# Designing a minibinder for an Amycolatopsis DUF7668 protein

The target is a DUF7668 domain-containing protein from Amycolatopsis, possibly just one domain of it.

Target sequence: MEGRRMEDTAPREVEDLVFQAVSMLVSGDVAGLERWTGGLRMSAAQMRAALDDYDAEFVLPSKPEQMSSTDFYDAAKERPWFRVDTFLRTANGPTDLVLQLDVFQDESGRYTLLVNNIFIP

Starting binder: SMTEEEIKEEVIEQFLDLVEALLEAGALSEDFINAVSTFVRIAEPMSLDEIEKSLDQLFDKLLQEPGLSEEQKEEVREVRRRLKEMMQ

Predicted starting complex, target first:
């Protein structure tokens, strides 16, 4: 079975935002990623440290085929609208280092994306 | 005694009062204001623990703002201490 695609409840614009976040992280633009996402859960320094501790040369896949999961949560409580876990990749394939993003949708339908964690599960 | 939601609302209000005062003083960068705007847009569904984590990041950023005087930094540290006590 091909890798699980995002469900119909996770629109293409969210997939594009996730791909952009991976692209910025892989290219080392943690400062830009922090500016874009607000740095509310991880600062640029914390993102950099997580990448450096893993000590690998990450690459961007040719397409966002490696979305690992998407969860939806009620907006009124302690959880984000939904969470995306994606495994970072090297030239040798996926690693066990996960970029975890939280995606919130406001009343206007605008998506806001946060870098929640970078970790080994 | 205050409920968790009442604490959350009071903490956010006091944080935003501080930000407004510093903004009126011309002390804040556009990047910091954008981070605060993002926080405000998404804070409602956050738990108090998530608010605390986000505010810790925002206070760290605020204390790095080049436009703050030493007097303003001391005010920021005092508000940070007060809000942290409220969330404990």
């Amino acid at each position: 079975m091909e890798g699980r695609r995002m469900e119909d409840t996770a629109p293409r614009e969210v997939e594009d935002l996730v791909f952009q976040a991976v692209s910025m992280l892989v290219s080392g633009d943690v400062a830009g990623l922090e500016r874009w996402t607000g740095g509310l859960r991880m600062s640029a320094a914390q993102m950099r440290a997580a990448l450096d501790d893993y000590d690998a040369e990450f690459v961007l896949p040719s397409k966002p085929e490696q979305m690992s999961s998407t969860d939806f949560y009620d907006a009124a409580k302690e959880r984000p609208w939904f969470r995306v876990d994606t495994f970072l990749r090297t030239a040798n394939g996926p690693t066990d280092l996960v970029l975890q993003l939280d995606v919130f949708q406001d009343e206007s339908g605008r998506y806001t994306l946060l870098v929640n964690n970078i970790f080994i599960p | 005694s205050m409920t968790e939601e009442e604490i959350k609302e009071e903490v956010i209000e006091q944080f935003l009062d501080l930000v407004e005062a510093l903004l009126e003083a011309g002390a804040l960068s556009e990047d910091f204001i954008n981070a605060v705007s993002t926080f405000v847009r998404i804070a409602e569904p956050m738990s108090l623990d998530e608010i605390e984590k986000s505010l810790d990041q925002l206070f760290d950023k605020l204390l790095q703002e080049p436009g703050l005087s030493e007097e303003q930094k001391e005010e920021v540290r005092e508000v940070r201490r007060r809000l942290k006590e409220m969330m404990q």

Every structure and binding outcome here is a prediction, with no affinity measurement behind it.

## Round 1

Problem: Ala35, in the binder's second helix, rests against the target's loop residue Gly38. What happens with glycine in place of Ala35?

Solution: The variant is predicted to bind far more weakly than the parent sequence, meaning the best design so far. No reliable complex emerges. Glycine removes the contacting methyl group and tends to loosen helices, and either could matter.

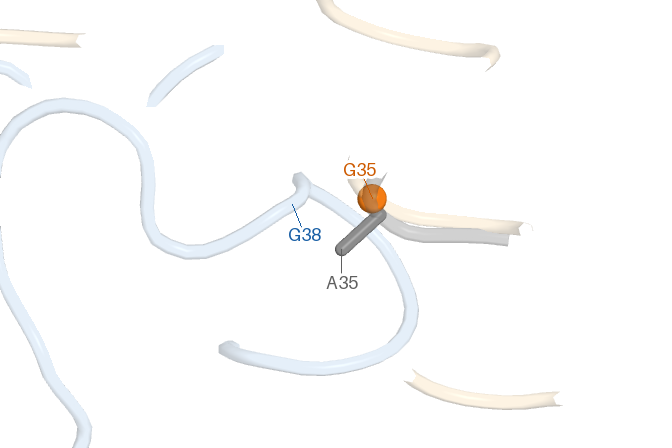
Glycine in place of Ala35 near target Gly38, with the old side chain gray, the new orange and target residues blue. These views use one predicted model apiece and draw its polar contacts as dashes; the discussion ignores those that don't recur across predictions.

## Round 2

Problem: In the second helix, binder Phe39 leans on target Leu40, while binder Arg41 hydrogen-bonds to target Thr112 near the like-charged Arg110. How do valine in place of Phe39 and tryptophan in place of Arg41 fare?

Solution: The pair underperforms in silico, and its placement is uncertain. Valine may fall short of Leu40, or tryptophan may crowd the target's strands.

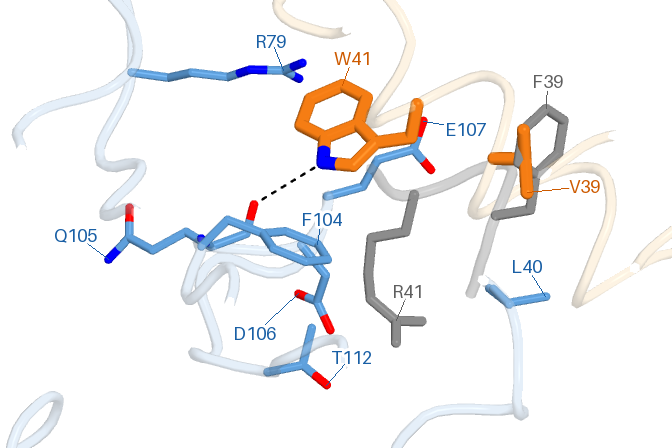
Valine at 39 and tryptophan at 41, with target residues including Leu40 and Thr112.

## Round 3

Problem: Lys61, in the binder's third helix, forms a salt bridge with target Glu34 and touches Gly39. What follows from tyrosine in place of both Lys61 and the binder's Arg41, which bonds to Thr112?

Solution: A large predicted loss follows, with no dependable binding arrangement. Tyrosine cannot keep the salt bridge, a plausible cost, though neither change is tested alone.

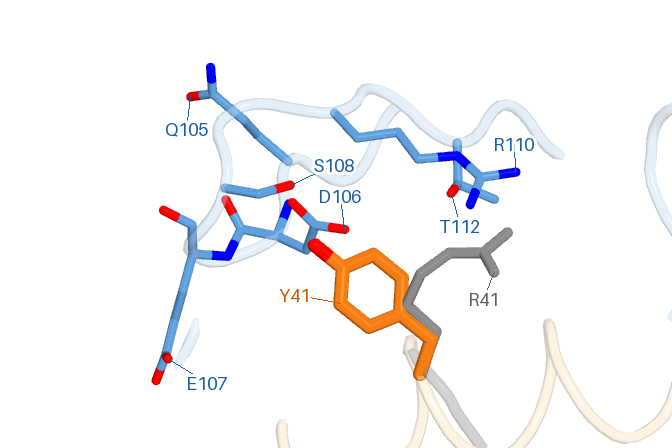
Tyrosine at 41, laid onto the parent's pose, near target Arg110 and Thr112.

## Round 4

Problem: In the binder's third helix, Lys53 lies against the target's Arg41, and Ser54 grazes that residue and Leu40. What does glutamine in place of both Lys53 and Ser54 do?

Solution: The modelled interface deteriorates sharply. The binder cannot be placed with confidence, so no contacts explain the result.

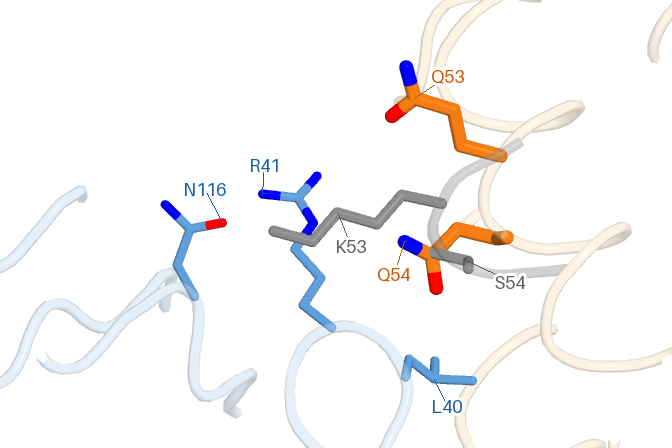
Glutamines at 53 and 54 beside target Leu40 and Arg41.

## Round 5

Problem: Binder Met46, in a loop, brushes the target's Arg41, as does Ser54, which also skims Leu40. What about glutamate in place of Met46 and phenylalanine in place of Ser54?

Solution: This variant is predicted to bind more weakly. Binder Glu46 and Glu50 form salt bridges with target Arg41, and Phe54 meets both it and Leu40. However, binder Lys53 and Gln57 lose their packing against that arginine, so the new contacts may merely displace useful ones.

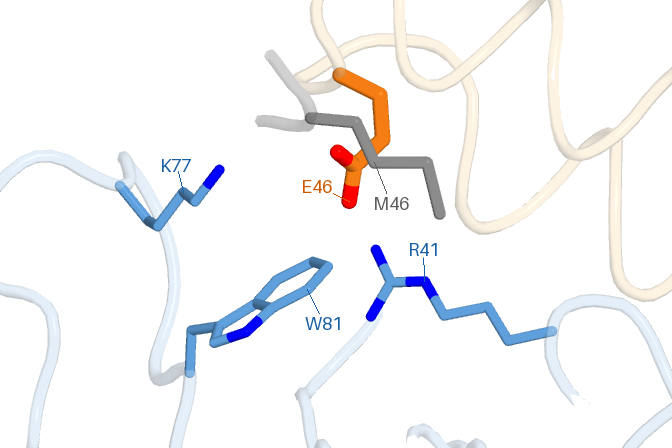
Glutamate in place of Met46, with target Arg41, Lys77 and Trp81.

## Round 6

Problem: The binder's Arg41 bonds to target Thr112 near the positive Arg110, while its loop residue Ser47 has no lasting contact. How do glutamate in place of Arg41 and alanine in place of Ser47 compare?

Solution: The result is a predicted loss. Glu41 only grazes target Asp106, and binder Gln57 slips off target Arg41, although Ser54 gains a hydrogen bond to the Leu40 backbone. Reversing the charge may just exchange a positive neighbour for a negative one.

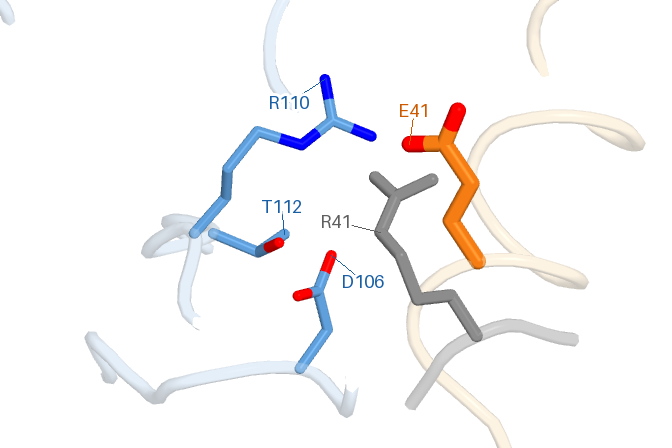
Glutamate in place of binder Arg41, with target Asp106, Arg110 and Thr112.

## Round 7

Problem: Binder Phe39 contacts target Leu40, and binder Arg41 reaches Thr112. What happens with tyrosine in place of Phe39 and histidine in place of Arg41?

Solution: The design underperforms badly in silico and finds no trustworthy pose. A hydroxyl may sit poorly beside the nonpolar Leu40. Yet every design with a ring at 41 has also lost ground, always alongside another change, so the cause stays open.

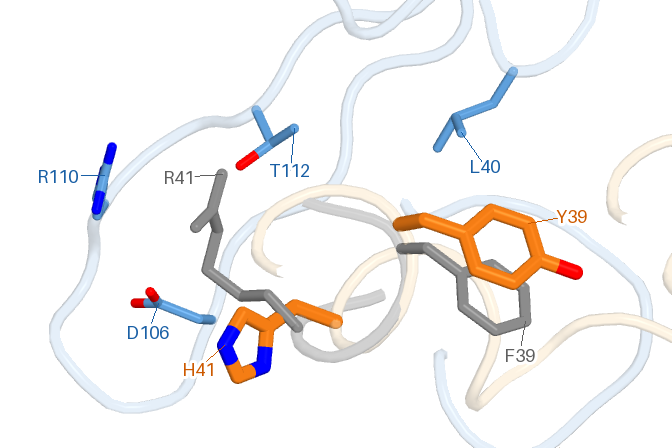
Tyrosine at 39 and histidine at 41, laid onto the parent's pose, with target Leu40, Arg110 and Thr112.

## Round 8

Problem: Binder Lys53 lies along the target's Arg41. What is the effect of tyrosine in place of Lys53?

Solution: The modelled interface deteriorates. Tyr53 keeps the contact and hydrogen-bonds to that arginine's backbone, while binder Glu50 gains a salt bridge to it. Farther away, binder Asp31 leaves target Arg35, suggesting that a local gain costs fit elsewhere.

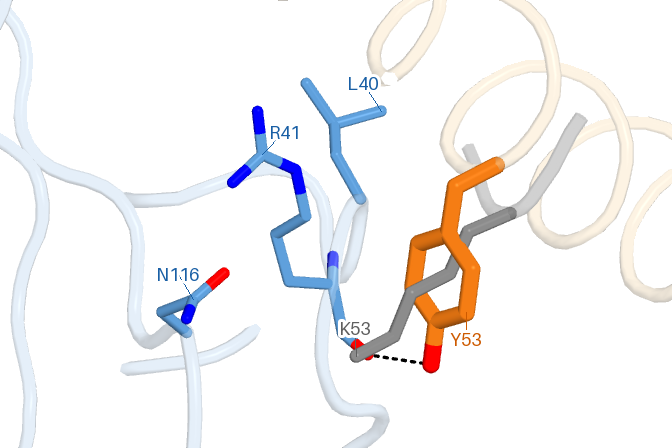
Tyrosine in place of Lys53, with target Leu40, Arg41 and Asn116.

## Round 9

Problem: Pro45, ending the binder's second helix, touches target Ala76, and Glu50, in the third, brushes target Arg41. How do isoleucine in place of Pro45 and alanine in place of Glu50 perform?

Solution: Together they give a predicted loss. Ile45 reaches target Arg79 and Phe104, but Ala50 makes no steady contact and binder Lys53 leaves target Arg41. The added nonpolar contact may not make up for the shortened side chain at 50.

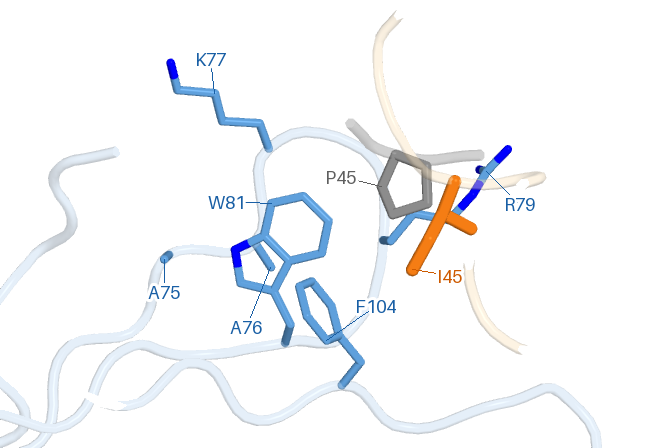
Isoleucine in place of Pro45, with target residues including Ala76, Arg79 and Phe104.

## Round 10

Problem: Binder Pro45 still sits against target Ala76. What about glutamine in place of Pro45?

Solution: The variant is predicted to bind far more tightly and becomes the parent sequence. Gln45 nestles against target Arg79 and Phe104, hydrogen-bonds to Arg79 through its own backbone, and bonds to the backbone of Gln105. Binder Lys53 again leaves target Arg41. Glutamine probably suits this strand by combining packing with an amide that can bond, which proline and isoleucine side chains lack.

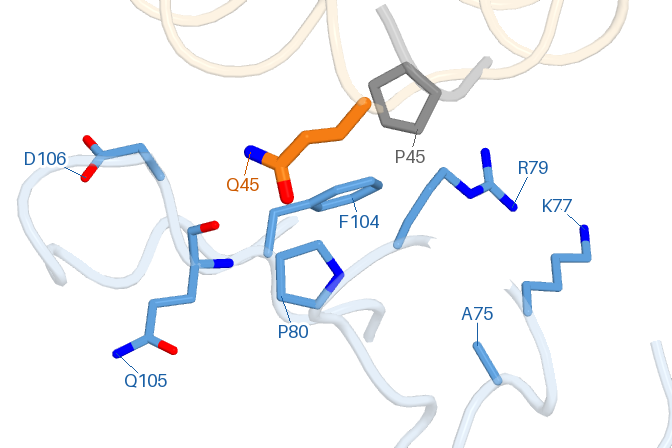
Glutamine in place of Pro45, with target residues including Arg79, Phe104 and Gln105.

## Round 11

Problem: Leu58, in the binder's third helix, touches target Leu40. What does phenylalanine in place of Leu58 do?

Solution: It brings a large predicted loss against the new parent, with no reliable docking. The rigid ring may be too bulky here, or may disturb the packing of the binder's own helices.

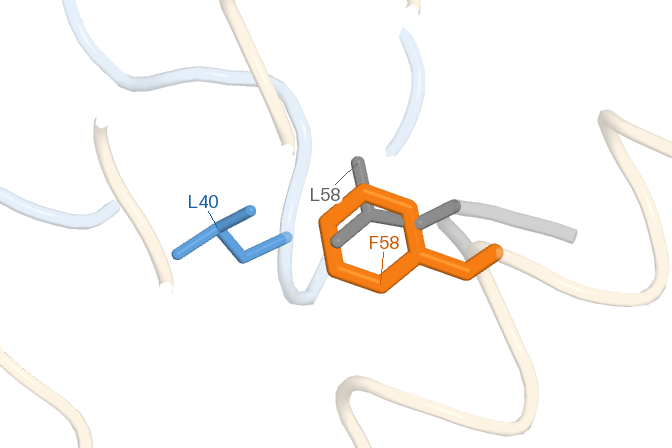
Phenylalanine in place of Leu58 beside target Leu40.

## Round 12

Problem: Thr38, in the binder's second helix, lightly touches target Thr37, Gly38, Leu40, Thr112 and Leu114. How does isoleucine in place of Thr38 fare?

Solution: It outperforms the parent sequence in silico and is carried forward. Ile38 settles against target Thr37, binder Ser54 bonds to the Leu40 backbone, and binder Arg41 moves clear of Arg110. A larger, nonpolar side chain likely fills this loosely occupied space better.

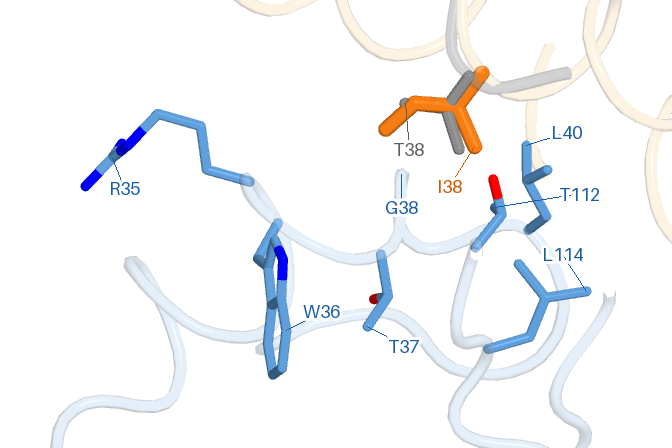
Isoleucine in place of Thr38, with target residues including Thr37, Leu40 and Leu114.

## Round 13

Problem: Binder Phe39 rests on target Leu40. What happens with methionine in place of Phe39?

Solution: Predicted binding is essentially unchanged, and the parent sequence stays. Met39 keeps the Leu40 contact and binder Ser54 joins it, while binder Glu50 loses a salt bridge to target Arg79 and binder Arg41 again nears Arg110. A long nonpolar side chain seems sufficient, with or without a ring.

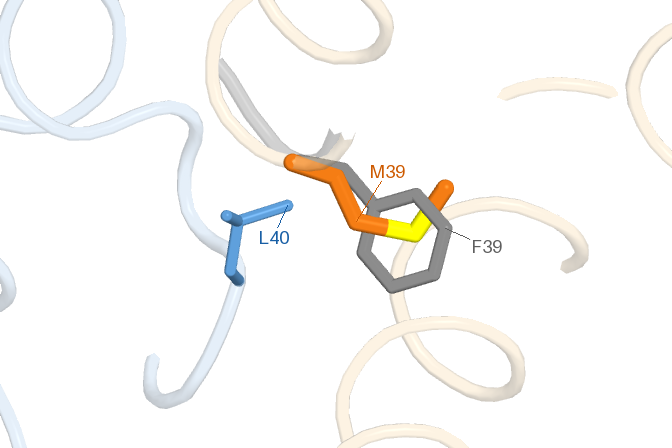
Methionine in place of Phe39 beside target Leu40.

## Round 14

Problem: Binder Ala35 faces target Gly38. What follows from glutamate in place of Ala35?

Solution: The modelled interface deteriorates greatly. Glu35 still touches Gly38 but sits near the target's Glu34, where repulsion is likely. Binder Arg41 and Ile42 lose target Thr112, and Gln45 loses Phe104. Binder Glu44 gains a salt bridge to target Arg79 but also approaches the like-charged Glu78.

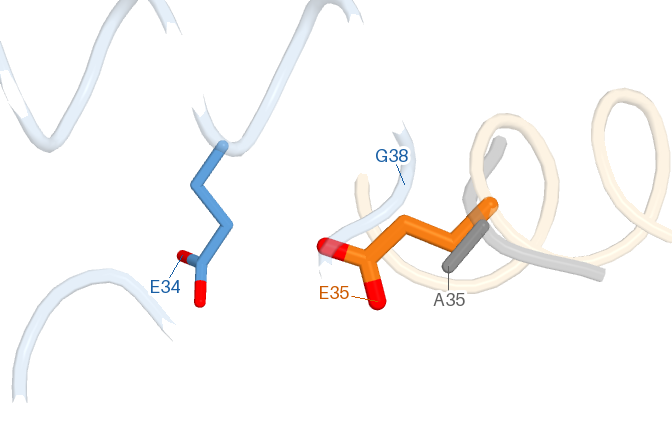
Glutamate in place of Ala35, with target Glu34 and Gly38.

## Round 15

Problem: The binder's Arg41 hydrogen-bonds to target Thr112. What does alanine in place of Arg41 do?

Solution: The variant performs about equally in silico and is not kept. Ala41 has no lasting contact, and binder Ile42 loses Thr112. Binder Gln45 trades target Phe104 for Trp81, and Glu50 trades Arg79 for Lys77. The arginine appears dispensable, so its removal alone is unlikely to explain the earlier losses.

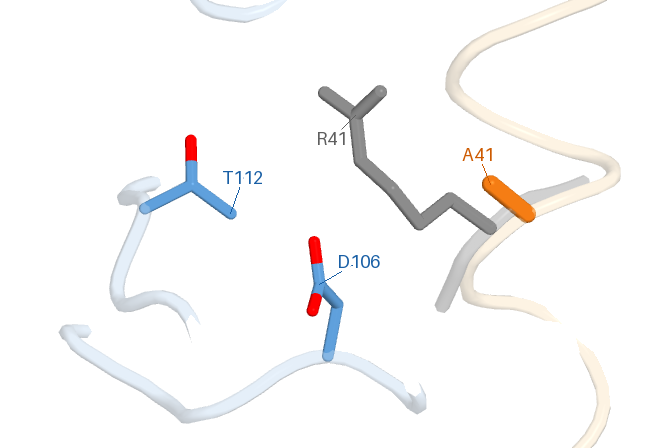
Alanine in place of binder Arg41, with target Asp106 and Thr112.

## Round 16

Problem: Binder Ala35 touches target Gly38, while Gln45 contacts Phe104 and shares a backbone hydrogen bond with Arg79. How do arginine in place of Ala35 and lysine in place of Gln45 compare?

Solution: The pair is predicted to bind more weakly. Arg35 forms a salt bridge with target Glu34 and bonds to the Gly38 backbone. Lys45 keeps Phe104 but lacks the Arg79 bond, and binder Lys61 leaves Gly39. These losses may outweigh the salt bridge, though the changes cannot be judged separately.

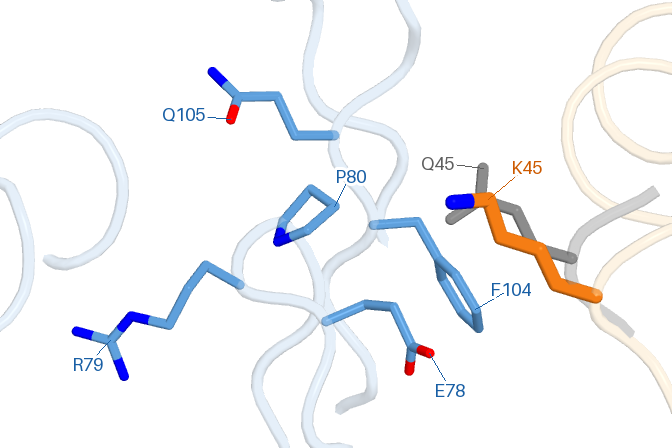
Lysine in place of Gln45, with target residues including Arg79, Phe104 and Gln105.

## Round 17

Problem: Glu44, in the binder's second helix, skims target Glu78, and Glu50 forms salt bridges with target Arg41 and Arg79. What about aspartate in place of Glu44 and tyrosine in place of Glu50?

Solution: The modelled interface improves, and both changes are kept. Asp44 makes no steady contact. Tyr50 fits against target Arg41, Trp81, Asp102, Phe104 and Leu114, hydrogen-bonding to Asp102 and, through its backbone, to Arg41. Binder Ser54 loses its Leu40 bond, and binder Arg41 returns near Arg110. Tyrosine's ring and hydroxyl plausibly suit this partly aromatic, partly charged patch, but its share of the gain is not isolated.

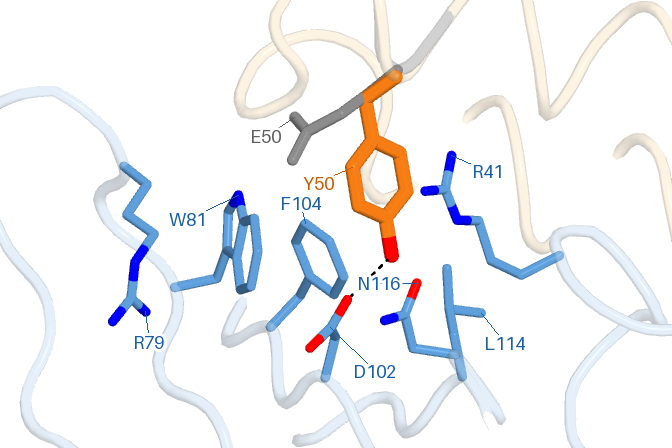
Tyrosine in place of Glu50, with target residues including Arg41, Trp81, Asp102 and Phe104.

## What the predictions favor

The best design overall carries Ile38, Asp44, Gln45 and Tyr50. It is predicted to bind far more tightly than the starting binder, with a confidently modelled interface.

Final binder: SMTEEEIKEEVIEQFLDLVEALLEAGALSEDFINAVSIFVRIADQMSLDYIEKSLDQLFDKLLQEPGLSEEQKEEVREVRRRLKEMMQ

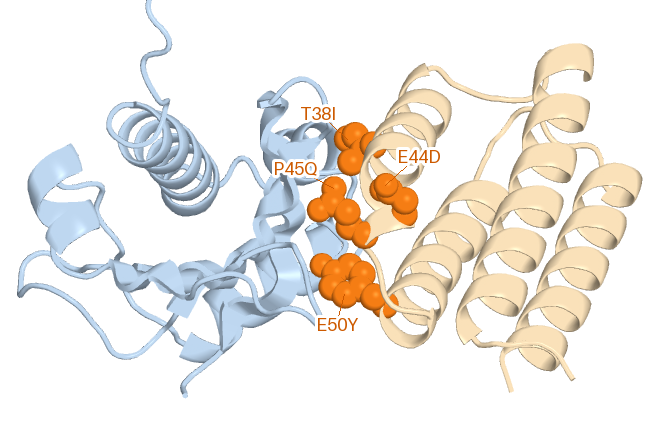
The final complex, with the target pale blue, the binder pale orange and side chains that differ from the start as orange spheres.

Around the target's Thr37 to Leu40 stretch, the predictions favor closely fitted nonpolar binder residues: alanine at 35, isoleucine at 38, phenylalanine or methionine at 39, and leucine at 58. At the target's strands, they favor glutamine at 45 for packing and hydrogen bonding, and tyrosine at 50, tested only with Asp44, to reach Trp81, Asp102 and Phe104.

Binder Ile42 covers target Phe104, Thr112 and Leu114, while Asp31, Asn34 and Gln57 supply flanking contacts; none is varied here. Binder Lys61 pairs with target Glu34, and binder position 41 tolerates arginine or alanine.

The predictions argue against glycine or glutamate at 35, tyrosine at 53 and phenylalanine at 58, and less certainly against rings or glutamate at 41. Added salt bridges deserve caution when they cost packing elsewhere.